# Designing a minibinder against a Sphingomonas STAS/SEC14 protein

The target is a STAS/SEC14 domain-containing protein from an unclassified Sphingomonas, and the sequence used here may be a single domain of it.

Target sequence: MTANAHFSITIDPALHLMSIRMGGFFSEADVAGFDALLRDKVKTLTCGPNEHVTLVDVSDMKIQLQDIVQMFAKIVSTPRHRSRRLAFVTGSSLARMQTRRLTDRPDVEFFTDPDAAKAWLFD

Starting binder, 78 residues: NDIKELEKFLDKLPDEDWDKFMDLYAKYEQAKAEGGVSSLSPEELKKYQKIYEELRKKYPKLEDFKIFRAIYEFFIKQ

The site on the target includes a helical stretch carrying Leu94, Arg96, Met97, Gln98, Arg100 and Arg101, preceded by Ser93 in a loop. It also takes in the loop residues Phe25, Ile63, Gln64 and Leu65, and Gln66 in another helix. The binder faces it with helices 1 and 2.

All structures and binding effects here are model predictions, not experimental results. Each trial alters the template, meaning the best design so far, and is compared with it.

## Trial 1: M22S

M22S is predicted to bind worse, so the template stays. The binder's Met22, on helix 2, lies against the target's Ile63 and Leu94, whereas serine only grazes Ile63 and nearby glutamines. A short polar side chain probably cannot cover this hydrophobic patch.

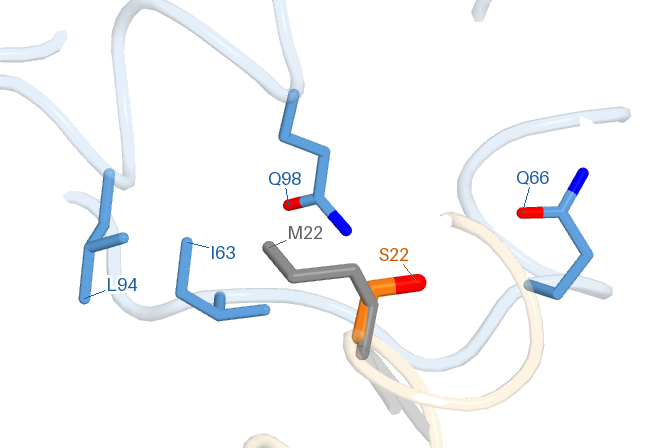
M22S is shown with target Ile63, Gln66, Leu94 and Gln98; in close-ups, the old side chain is gray, the new one orange and target residues blue. In every panel, a dashed line is a polar contact in that particular model; some don't hold up in repeat predictions, and the text doesn't count them.

## Trial 2: D11T

D11T is predicted to be tolerated, with no gain, and is not kept. The binder's Asp11, on helix 1, only brushes the target's Met97 and Arg101, and threonine brushes Met97 alone. Binder Asp19 gains a salt bridge to Arg101, which may offset the removed charge.

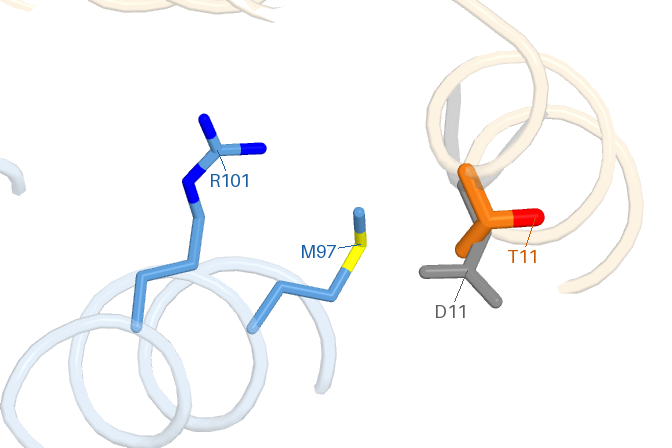
D11T is shown with target Met97 and Arg101.

## Trial 3: D11E

D11E ranks about level with the template, which is retained. Glutamate keeps the charge and adds length, yet makes only a glancing contact with the target's Met97 and no salt bridge to Arg101. Position 11 seems to contribute little in this template.

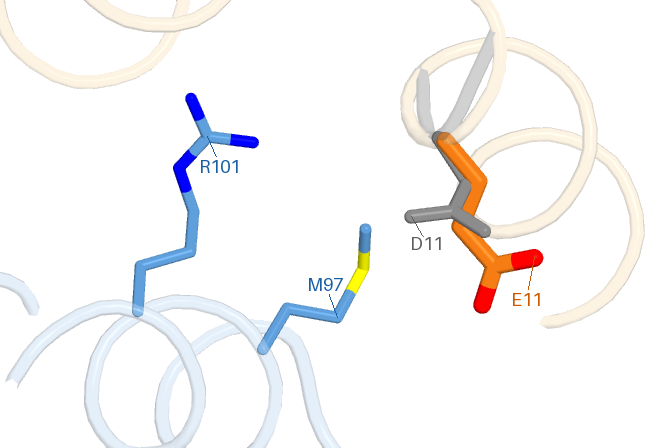
D11E is shown with target Met97 and Arg101.

## Trial 4: D23E+E29P

D23E+E29P ranks far worse and is discarded. On the binder's helix 2, Asp23 rests against the target's Leu65 and hydrogen-bonds to the backbone of Gln66, while Glu29 touches the target's Phe25. The variant cannot be placed reliably on the target. A longer acid could misalign the hydrogen bond, and proline could kink the helix, but the trial cannot separate these effects.

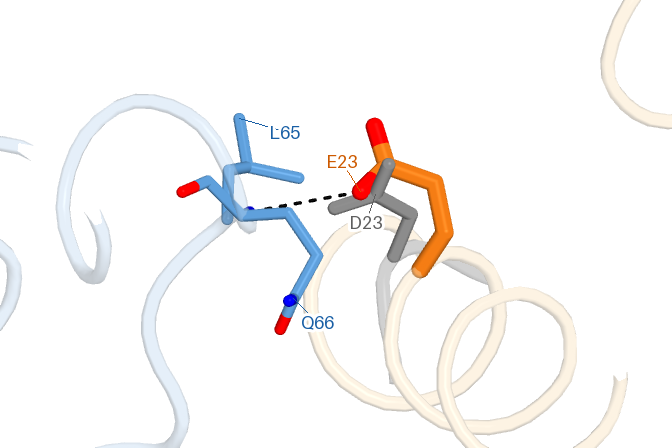
The D23E change is shown with target Leu65 and Gln66.

## Trial 5: E7F

The change E7F is predicted to be damaging and is dropped. Glu7, on the binder's helix 1, hydrogen-bonds to the target's Ser93, forms a salt bridge with Arg96 and leans on Met97. Phenylalanine keeps only the Met97 contact. Its ring apparently cannot make up for the lost polar interactions.

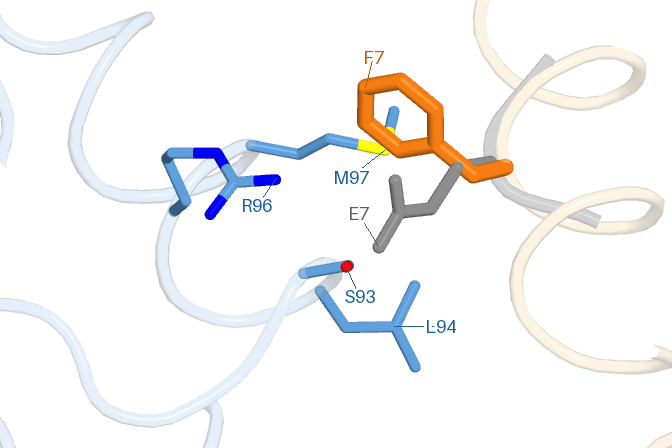
E7F is shown with target Ser93, Leu94, Arg96 and Met97.

## Trial 6: W18Y

W18Y is predicted to bind better and becomes the template. The binder's Trp18, on helix 2, covers the target's Met97, Gln98 and Arg101; tyrosine keeps Met97 and Arg101. Binder Asp11 now forms a salt bridge with Arg101, and binder Met22 trades Leu94 for Gln98, although binder Glu7 loses its bridge to Arg96. The smaller ring may preserve aromatic packing while giving its neighbours room to settle.

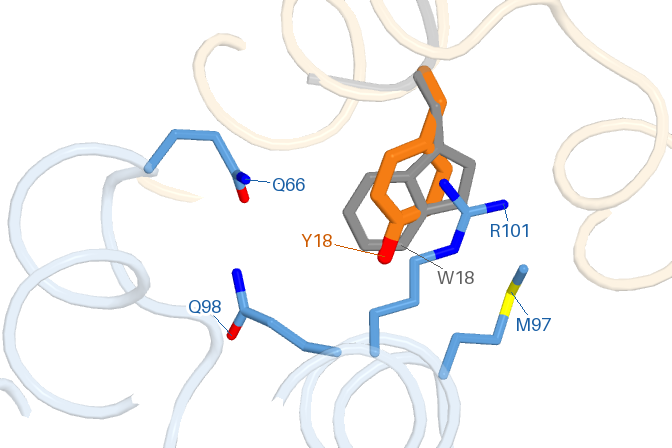
W18Y is shown with target Gln66, Met97, Gln98 and Arg101.

## Trial 7: D23V+E29K

With D23V+E29K, the design ranks far worse, and the template stands. No dependable binding arrangement emerges. Valine cannot supply the side-chain hydrogen bond that binder Asp23 makes to the target's Gln66 backbone, and lysine reverses the charge beside the target's Phe25. The same positions changed together in trial 4, so responsibility remains unresolved.

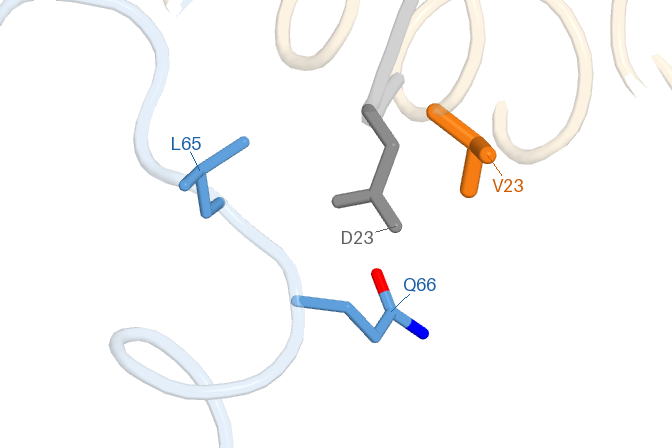
The D23V change is shown with target Leu65 and Gln66.

## Trial 8: L10Q

L10Q is predicted to bind far worse and is set aside. Leu10, on the binder's helix 1, sits against the target's Met97, while glutamine only skims Met97 and Leu94. Binder Asp11 also loses its hold on Met97 and Arg101, though binder Glu7 regains Arg96. A polar amide is probably a poor partner for this greasy surface.

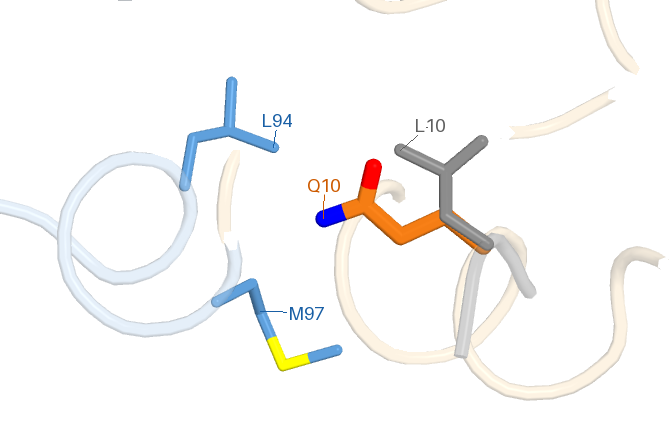
L10Q is shown with target Leu94 and Met97.

## Trial 9: K4D

K4D leaves the ranking essentially unchanged and is not carried forward. Lys4, on the binder's helix 1, has no persistent contact with the target, whereas aspartate hydrogen-bonds to the target's Ser93. A hydrogen bond at the rim may earn little because both partners could otherwise bond to water.

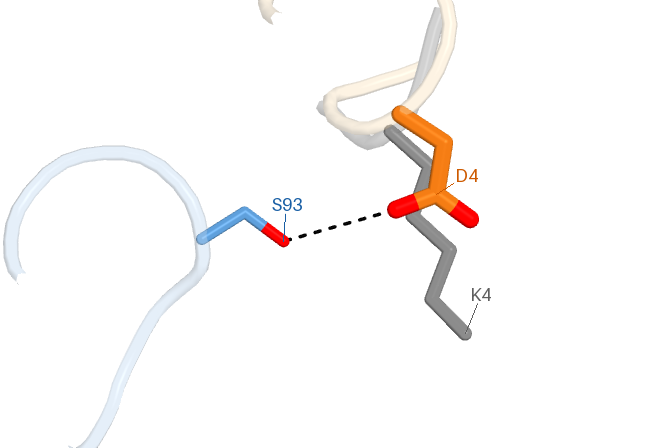
K4D is shown with target Ser93.

## Trial 10: M22Q+Y25F

The pair M22Q+Y25F is predicted to be very damaging and is rejected. Binder Met22 lies against the target's Ile63 and Gln98, but glutamine touches them only lightly. At binder position 25, also on helix 2, phenylalanine keeps tyrosine's contacts with Ile63 and Leu94. Position 22 is therefore the likelier cause, in line with trial 1, although neither change is tested alone.

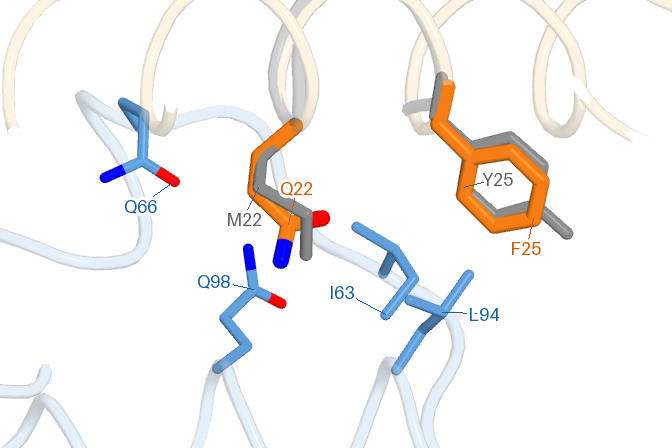
M22Q+Y25F is shown with target Ile63, Gln66, Leu94 and Gln98.

## Trial 11: Y25V+E29G

Y25V+E29G ranks better, and both changes enter the template. The binder's new Val25 keeps the target's Ile63 but gives up Leu94, and Gly29 is only just in touch with the target's Phe25. Binder Met22 gains Gln66, while binder Lys27 loses Leu65. Smaller side chains may let helix 2 seat more comfortably, but the contacts do not clearly explain the gain, and neither change can be credited alone.

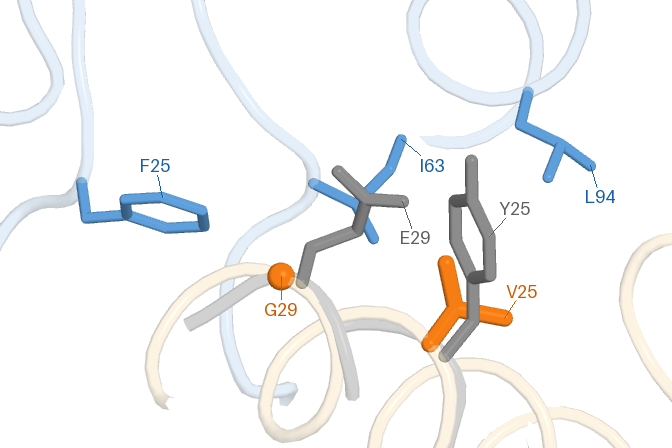
Y25V+E29G is shown with target Phe25, Ile63 and Leu94.

## Trial 12: M22R+V25R

M22R+V25R is predicted to bind far worse, leaving the template as it is. Binder Met22 normally meets the target's Ile63, Gln66 and Gln98, and binder Val25 shares Ile63. With both replaced, the prediction settles on no trustworthy complex. Long, charged arginines would plausibly crowd this partly hydrophobic area and be costly to bury.

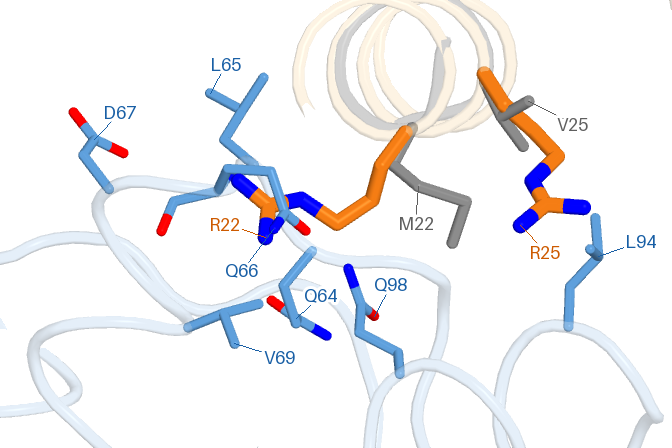
M22R+V25R is laid onto the earlier design's pose, with target residues including Gln64, Leu65, Gln66, Leu94 and Gln98.

## Trial 13: L10K+Y18R

L10K+Y18R ranks far worse and is not adopted. In the template, binder Leu10 contacts the target's Met97, and binder Tyr18 contacts Arg101; the variant's placement is too uncertain to read contacts from. Both changes bring positive charge toward an arginine-rich helix while removing hydrophobic surface, so either could be responsible.

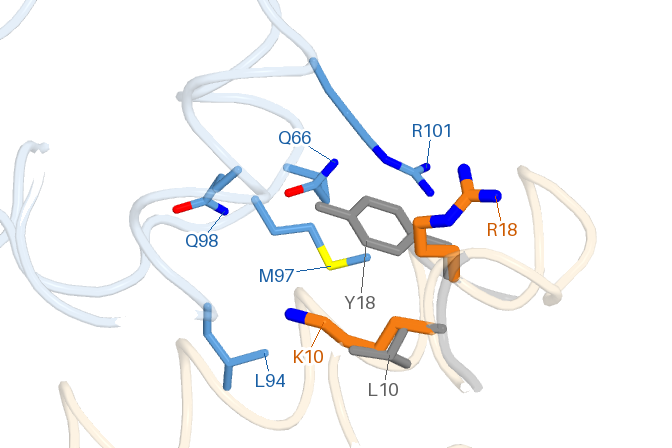
L10K+Y18R is laid onto the earlier design's pose, with target Gln66, Leu94, Met97, Gln98 and Arg101.

## Trial 14: I71A

I71A is predicted to be advantageous and joins the template. Position 71 is on the binder's helix 5, and neither isoleucine nor alanine has a lasting contact with the target. Elsewhere, binder Leu10 gains the target's Leu94, and binder Lys27 and Gln30 gain Leu65. Binder Glu7 loses its hydrogen bond to Ser93, and binder Met22 loses Ile63. The effect appears indirect, perhaps through repacking of the binder's helices.

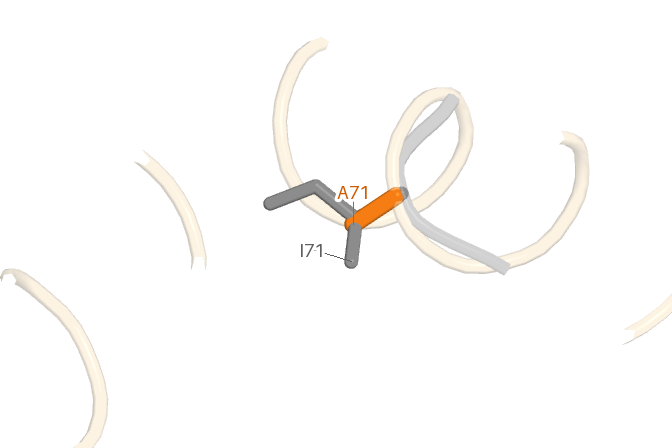
I71A is shown with no target residue close enough to be drawn.

## Trial 15: M22E

For M22E, predicted binding is far worse, and methionine stays. Binder Met22 now nestles among the target's Gln66, Leu94 and Gln98, whereas the glutamate variant yields no credible docked structure. Burying a charge beside Leu94 is probably costly. Like the other replacements at this position, glutamate is more polar than methionine.

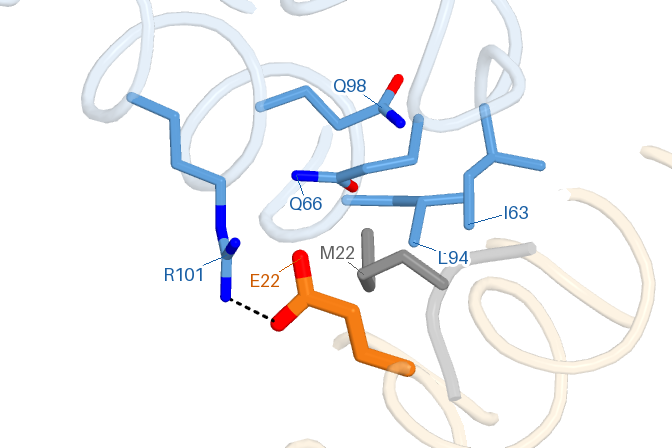
M22E is shown with target Ile63, Gln66, Leu94, Gln98 and Arg101.

## Trial 16: E7D

E7D ranks worse, so glutamate is retained. In this template, binder Glu7 forms salt bridges with the target's Arg96 and Arg100 and touches Met97. Aspartate keeps only Met97, suggesting that it has the charge but lacks the reach. Binder Leu10 also loses Leu94, and binder Tyr18 loses Met97.

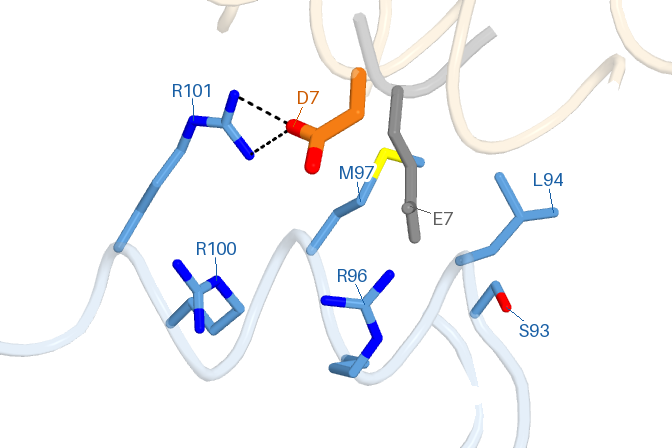
E7D is shown with target Ser93, Leu94, Arg96, Met97, Arg100 and Arg101.

## Trial 17: E7R

E7R is predicted to be severely damaging and is not kept. The model finds no convincing way to seat this binder. Arginine puts a positive charge where binder Glu7 paired with the target's Arg96 and Arg100, presumably turning attraction into repulsion. That would explain a larger penalty than phenylalanine or aspartate incurs.

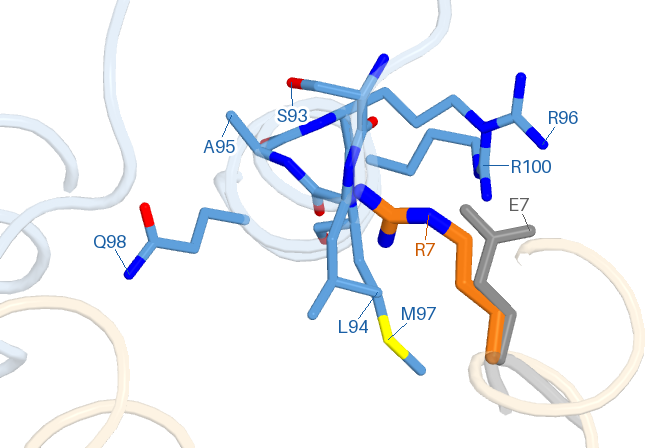
E7R is laid onto the earlier design's pose, with target residues including Ser93, Arg96, Met97 and Arg100.

## Trial 18: Y18I

Y18I ranks far worse, and the template keeps tyrosine. Binder Tyr18 spans the target's Met97 and Arg101, but isoleucine holds only Met97, and the binder shifts on the target. Binder Glu7 loses Arg96 and Met97, and binder Leu10 loses Leu94. Hydrophobicity alone seems insufficient: a flat ring, as in tyrosine or tryptophan, is probably better able to lie against Arg101.

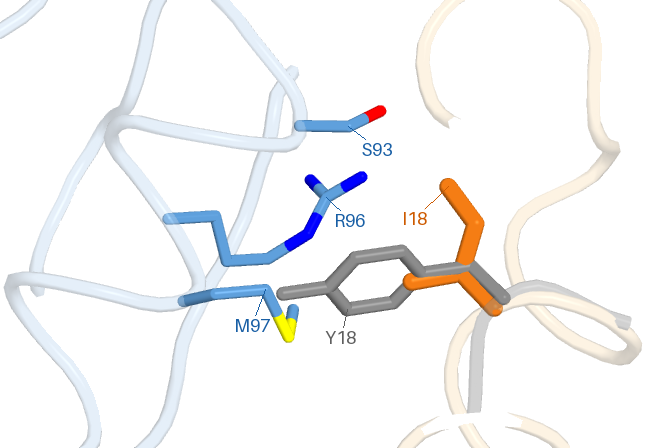
Y18I is shown with the old binder laid onto the new pose, beside target Ser93, Arg96 and Met97.

## The final design

The best design overall is the template from trial 14, carrying W18Y+Y25V+E29G+I71A. It ranks far better than the starting binder, and its interface is predicted with confidence.

Final sequence: NDIKELEKFLDKLPDEDYDKFMDLVAKYGQAKAEGGVSSLSPEELKKYQKIYEELRKKYPKLEDFKIFRAAYEFFIKQ

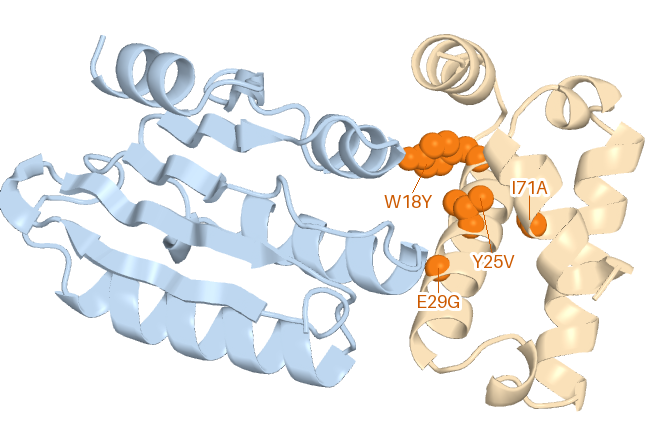
The final complex is shown with the target pale blue, the binder pale orange and the side chains that differ from the start as orange spheres.

## What this target wants from a binder

The predictions favor hydrophobic cover for the target's Leu94 and Met97, flanked by acidic residues facing its arginines. Binder positions 7, 10, 18 and 22 carry this part of the interface. Position 7 prefers glutamate, which reaches Arg96 and Arg100, and position 10 prefers leucine to a polar side chain. Position 18 favors an aromatic ring across Met97 and Arg101, with tyrosine ahead of tryptophan. Position 22 does best with methionine, which is nonpolar and flexible.

Further along helix 2, binder Asp23 hydrogen-bonds to the target's Gln66 backbone, and binder Ala26 lies against Ile63, Gln64 and Leu65. Keeping both is prudent, though Asp23 is only changed in pairs and Ala26 is untested. Small residues at binder positions 25 and 29 are favored as a pair, as is alanine at 71, away from the interface. Binder positions 4 and 11 accept the changes tried without benefit.

The predictions argue against polar or charged side chains at binder positions 10 and 22, a nonaromatic residue at 18, and a shorter, uncharged or especially a positive residue at 7.